# An antibody Fv against an Escherichia coli protein involved in flagellar function

Target, an Escherichia coli protein involved in flagellar function: MQLPAFITVPPPTLWFVQRRRYFRISAPLHPPYFCQTKLADNSTLRFRLYDLSLGGMGALLETAKPAELQEGMRFAQIEVNMGQWGVFHFDAQLISISERKVIDGKNETITTPRLSFRFLNVSPTVERQLQRIIFSLEREAREKADKVRD

Starting Fv, numbered sequentially along each chain: VH: EVQLVESGGGLVQPGGSLRLSCAASGFTFSDYDMNWVRQAPGKGLEWVSYIAFDSMLIYYADSVKGRFTISRDNAKNSLYLQMNSLRAEDTAVYYCAREEFRFDGGSINDYIAYWGQGTLVTVSS VL: DIVMTQSPLSLPVTPGEPASISCRSSQSLLDQLGNLQLDWYLQKPGQSPQLLIYLASNRDSGVPDRFSGSGSGTDFTLKISRVEAEDVGVYYCMQRLDLSTFGQGTRLEIK

Every structure here is a prediction, and every statement about binding is inferred from those models rather than measured.

## Heavy-chain CDR-H3 and CDR-H2

The first mutant, heavy-chain F101L, is predicted to bind far more weakly than the starting design, which remains the current lead. F101 in CDR-H3 rests against target R132, whereas the leucine mutant cannot be placed reliably on the target. An aromatic ring offers arginine a broad face for stacking and cation–π attraction, which the smaller, aliphatic leucine probably cannot replace.

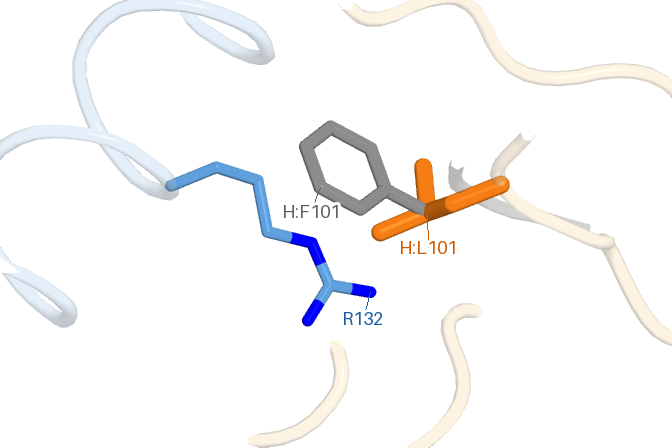
Heavy-chain F101L beside target R132, overlaid on the earlier design's pose, with the old side chain gray, the new one orange and the target blue. Dashes in these pictures mark polar contacts in a single prediction; the discussion ignores those that don't recur across predictions.

Three CDR-H2 substitutions, heavy-chain F53Y, D54N and M56E, are together predicted to boost binding, and this mutant becomes the current lead. Y53 still lies against target Q131 and F135, gives up contact with R132 and gains a hydrogen bond to E138. Neutral N54 keeps the hydrogen bond to target Q131 but loses the salt bridge to R19. Where M56 leans on target R19 and R20, E56 lies against Y22 and F23, with a hydrogen bond to the F23 backbone and another from its own backbone to R20.

Elsewhere, heavy-chain D31 and F101 gain contact with target F135, while a few other contacts lapse. The new hydroxyl and carboxylate plausibly help by finding polar partners, but no single substitution can take the credit.

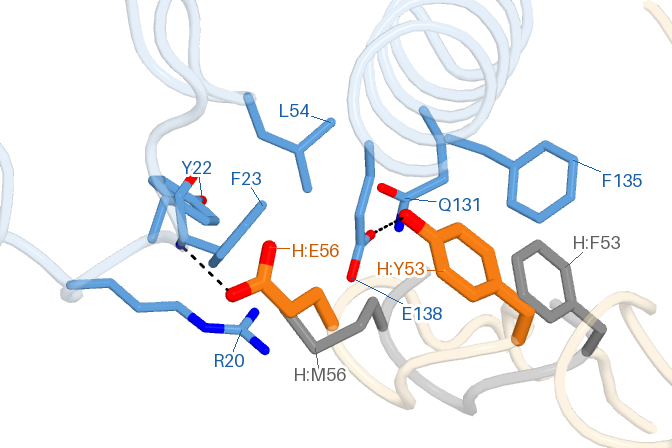
Heavy-chain M56E and F53Y with target R20, Y22, F23, L54, Q131, F135 and E138.

## CDR-L1, CDR-H2 and CDR-L3 around the target helix

With light-chain L33M, predicted binding is stronger, and the substitution is carried forward. In the current lead, this CDR-L1 leucine touches target Q129; methionine reaches both Q129 and T125, one helical turn apart. Its longer, unbranched side chain may follow the helix surface more easily. Light-chain Q32 also gains a hydrogen bond to target S123, although some backbone hydrogen bonds are lost elsewhere.

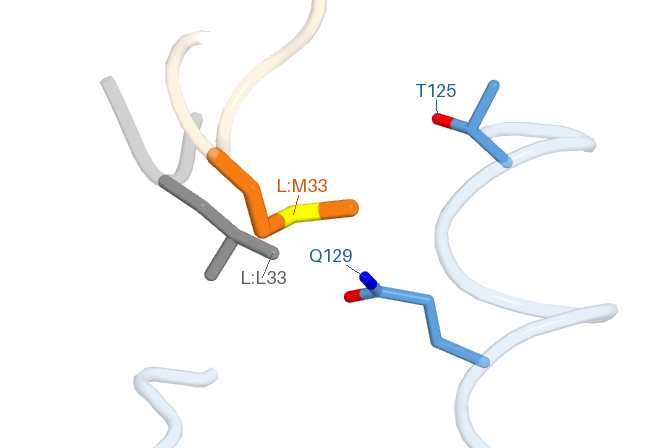
Light-chain L33M with target T125 and Q129.

Combining heavy-chain Y53N and L57H with light-chain Q32W is predicted to be severely damaging, and the mutant is set aside. In the current lead, Y53 meets target Q131, F135 and E138, L57 lies against E127 and R128, and Q32 hydrogen-bonds to S123. The mutant has no dependable binding arrangement to compare with these. Lost nonpolar surface in CDR-H2 or added bulk in CDR-L1 could be responsible.

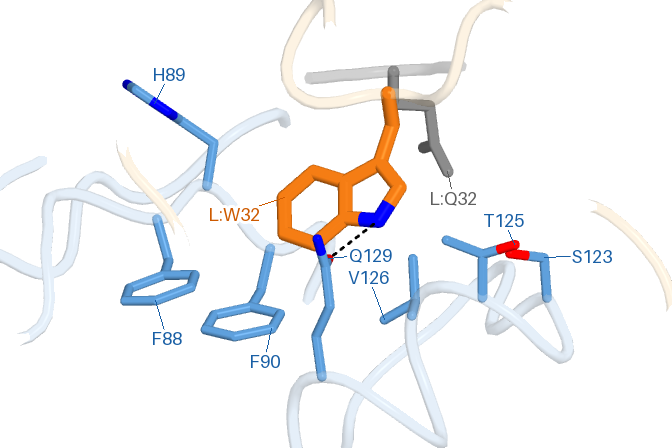
Light-chain Q32W with target F88, H89, F90, S123, T125, V126 and Q129.

Predicted binding is also far weaker with heavy-chain A52D, I58L and Y59R, so none is kept. Of these CDR-H2 residues, A52 touches target Q131, I58 has no consistent partner, and Y59 rests on target P124 while hydrogen-bonding to E127. The mutant's placement is too uncertain to assign contacts. Two new charges in closely fitted positions may be costly, even with a target glutamate near the arginine, but their effects cannot be separated.

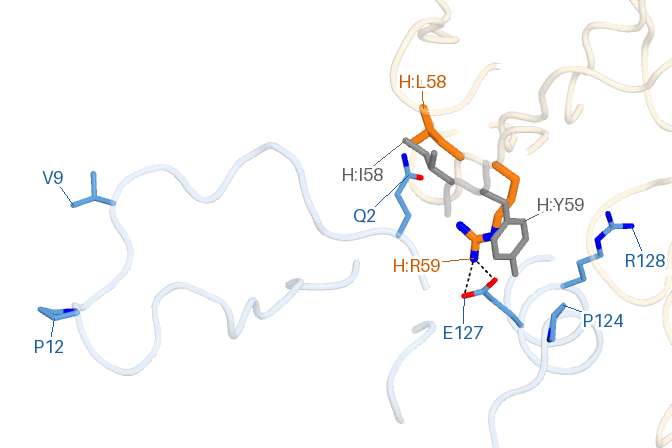
Heavy-chain Y59R and I58L with target Q2, V9, P12, P124, E127 and R128.

The mutant carrying heavy-chain N54D and E56Y with light-chain L97A is predicted to bind much more weakly, and the current lead stands. D54 preserves the hydrogen bond to target Q131. In CDR-L3, A97 makes a backbone hydrogen bond to target T125, which L97 only grazes. Y56, however, moves against target R20 and L54, abandoning the glutamate's contacts with Y22 and F23 and its bond to the F23 backbone. That loss is a plausible cause, though this mutant does not isolate it.

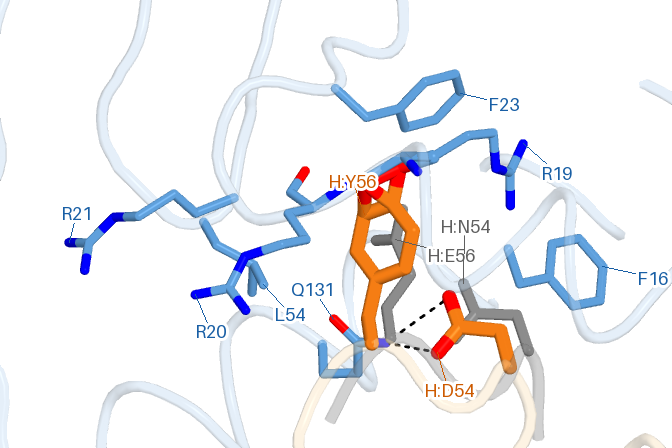
Heavy-chain E56Y and N54D with target F16, R19, R20, R21, F23, L54 and Q131.

## The patch at target R132 and F135

Heavy-chain F101W is predicted to be advantageous and joins the current lead. Tryptophan touches the same target residues as phenylalanine, R132 and F135, so the benefit may come from its larger ring covering them more fully. This reading agrees with the poor result for leucine. Other contacts shift too: heavy-chain Y59 and light-chain Q32 gain hydrogen bonds to the backbones of target P124 and H89, respectively, while heavy-chain Y53 loses its bond to target E138.

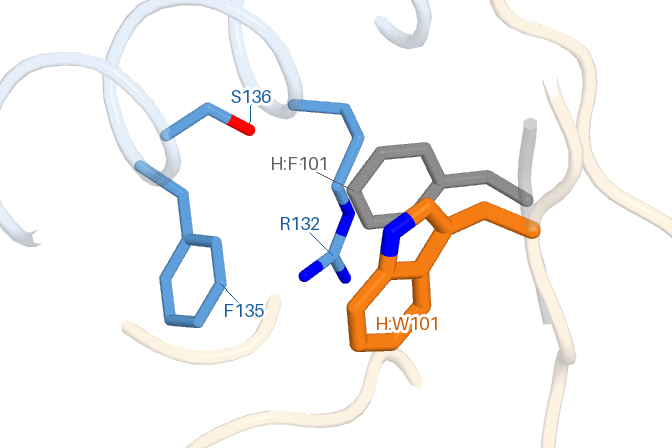
Heavy-chain F101W with target R132, F135 and S136.

In CDR-H1, heavy-chain D31E is predicted to be tolerated, without a gain that would displace the current lead. Both acids form a salt bridge with target R139, touch F135 and hydrogen-bond through their backbone to R132. The site appears to have room for an extra methylene.

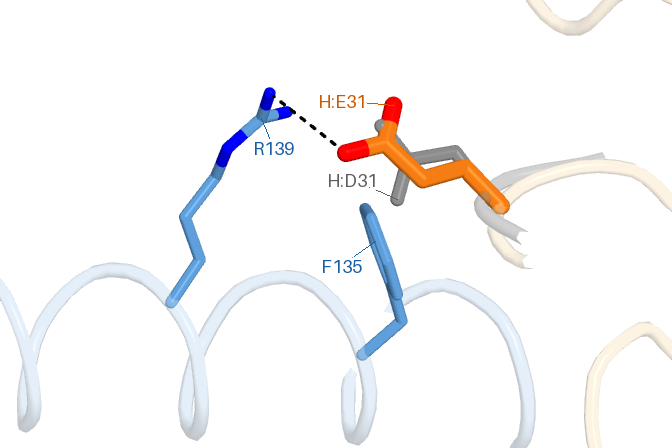
Heavy-chain D31E with target F135 and R139.

## The helix from target T125 to R132

Heavy-chain A52S and G105P with light-chain Q37R leave predicted binding about the same and are not retained. S52 adds a hydrogen bond to target Q131, but heavy-chain N54 loses its own bond to that residue. Position 105 in CDR-H3 makes no lasting contact as either glycine or proline. In CDR-L1, Q37 sits against target T125, whereas R37 only brushes T125 and Q129. Gains and losses may roughly cancel.

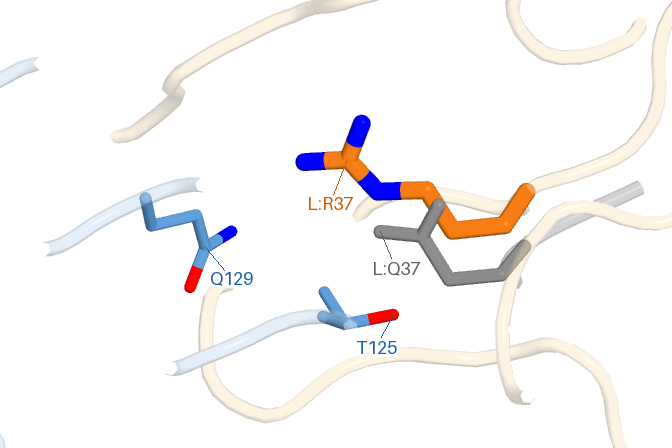
Light-chain Q37R with target T125 and Q129.

Heavy-chain Y50W and N54V, together with light-chain Q37L, are predicted to diminish binding sharply and are dropped. In the current lead, Y50 of CDR-H2 lies against target R128, N54 hydrogen-bonds to Q131, and Q37 touches T125. No trustworthy complex emerges for the mutant. Valine and leucine remove polar amides, and tryptophan may crowd its site, but the blame cannot be apportioned.

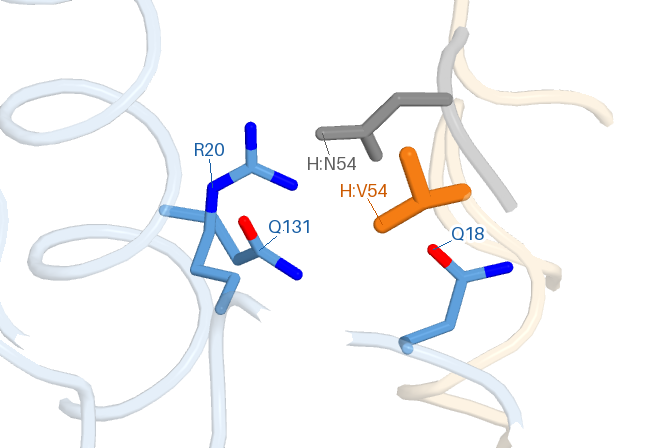
Heavy-chain N54V with target Q18, R20 and Q131.

Predicted binding is essentially unchanged by heavy-chain D33E, and the current lead keeps its aspartate. Either residue at this CDR-H1 position forms a salt bridge with target R132. As at heavy-chain position 31, the charge pairing seems insensitive to a small change in length.

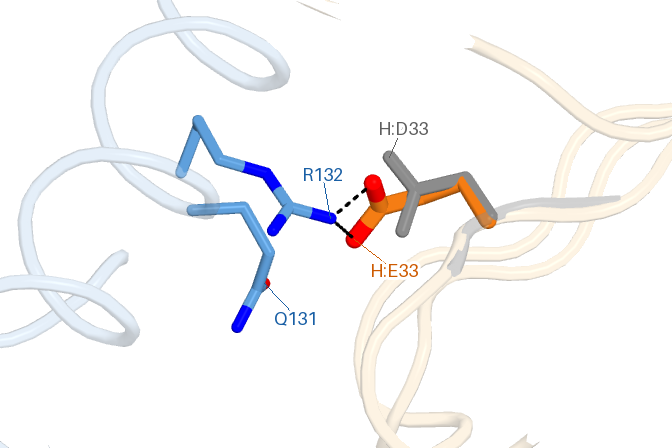
Heavy-chain D33E with target Q131 and R132.

## CDR-L3 at the start of the helix

Light-chain L97Q is predicted to be tolerated but offers no advantage, so it is not adopted. The backbone of L97 hydrogen-bonds to target T125, while Q97 only skims P124 and T125. That bond apparently contributes little, or its loss is offset elsewhere.

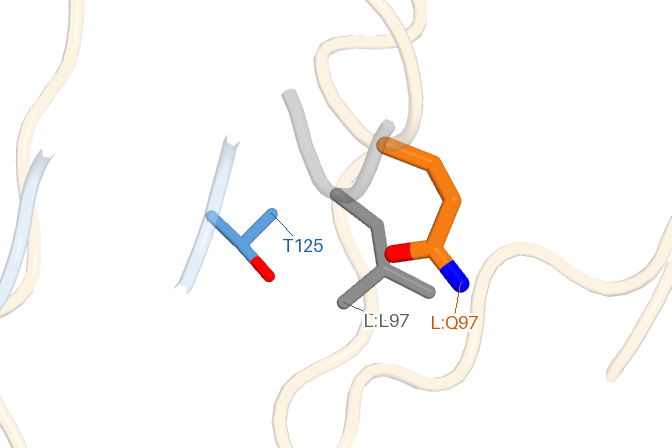
Light-chain L97Q with target T125.

With light-chain L99I, predicted binding is weaker, and leucine stays. Both isomers touch target P124, but in the mutant, heavy-chain D110 of CDR-H3 loses its salt bridge and close contact with target R128. Branching nearer the backbone may disturb the fit of the neighbouring loops, which would explain why a conservative substitution has a cost on the other chain.

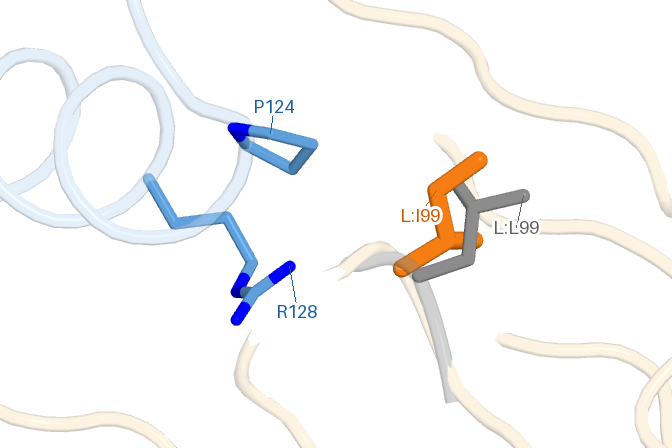
Light-chain L99I with target P124 and R128.

## Heavy-chain contacts with the helix and flanking loops

On its own, heavy-chain E56Y is predicted to be highly damaging, and the current lead is unchanged. Tyrosine still touches target F23 but loses the contact with Y22 and the hydrogen bonds to R20 and the F23 backbone. The carboxylate probably anchors CDR-H2 to this target loop in a way that a bulky phenol cannot. The result also makes E56Y a likely contributor to the decline of the earlier triple mutant containing it.

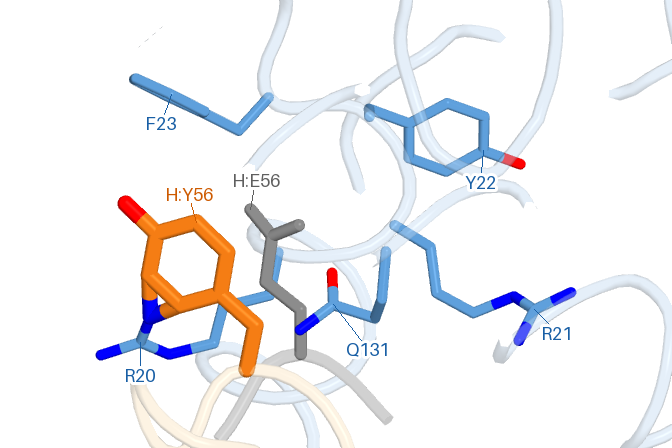
Heavy-chain E56Y with target R20, R21, Y22, F23 and Q131.

Heavy-chain Y32T, Y50T and F103W are jointly predicted to diminish binding greatly and are not kept. Beforehand, Y32 in CDR-H1 scarcely reaches target R132, Y50 lies against R128, and F103 in CDR-H3 covers Q84 and W85. The mutant cannot be positioned with confidence, so its contacts offer no explanation. Both mutants that replace Y50 fare badly, but each carries other substitutions.

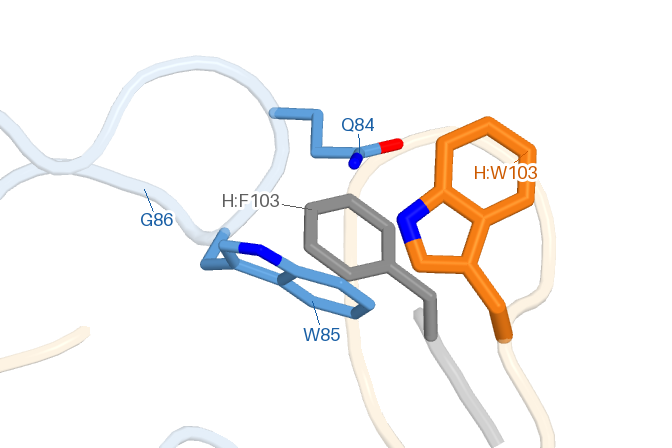
Heavy-chain F103W, overlaid on the earlier design's pose, with target Q84, W85 and G86.

## The whole interface

The best design carries heavy-chain F53Y, D54N, M56E and F101W with light-chain L33M. Its interface is modelled with confidence, and its predicted binding is far stronger than that of the starting Fv.

Final Fv: VH: EVQLVESGGGLVQPGGSLRLSCAASGFTFSDYDMNWVRQAPGKGLEWVSYIAYNSELIYYADSVKGRFTISRDNAKNSLYLQMNSLRAEDTAVYYCAREEWRFDGGSINDYIAYWGQGTLVTVSS VL: DIVMTQSPLSLPVTPGEPASISCRSSQSLLDQMGNLQLDWYLQKPGQSPQLLIYLASNRDSGVPDRFSGSGSGTDFTLKISRVEAEDVGVYYCMQRLDLSTFGQGTRLEIK

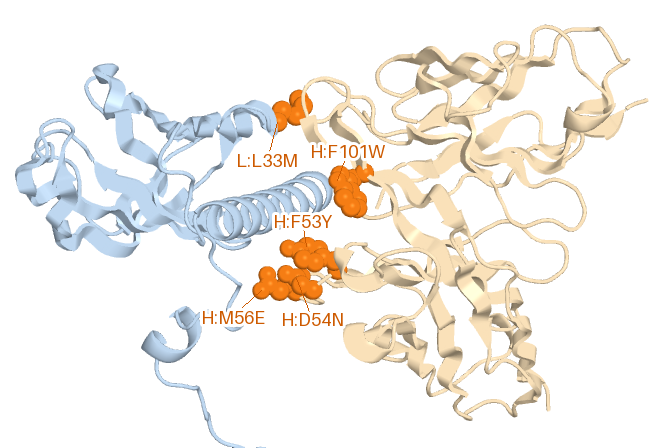
The final complex, with the target pale blue, the binder pale orange and the side chains that differ from the start as orange spheres.

The predictions favor a binder that meets target R128 and R132 each with an acid and an aromatic ring: heavy-chain D110 and Y50 for the former, D33 and W101 for the latter. At heavy-chain position 101, tryptophan is preferred to phenylalanine, and leucine is much poorer. Either acid serves at heavy-chain position 33, as it does at position 31 opposite target R139.

Around this core, the models favor glutamate at heavy-chain position 56 for the target F23 backbone, flexible methionine at light-chain position 33, and leucine at light-chain position 99. Heavy-chain Y53, N54, L57, Y59 and F103 supply further nonpolar surface and hydrogen bonds, though their individual worth is untested. Light-chain position 97 accepts glutamine as readily as leucine.

The clearest substitutions to avoid are heavy-chain F101L and E56Y, followed by light-chain L99I. The predictions also argue for caution when changing the size or charge of several contact residues at once, particularly in combinations involving heavy-chain Y50, L57 or Y59.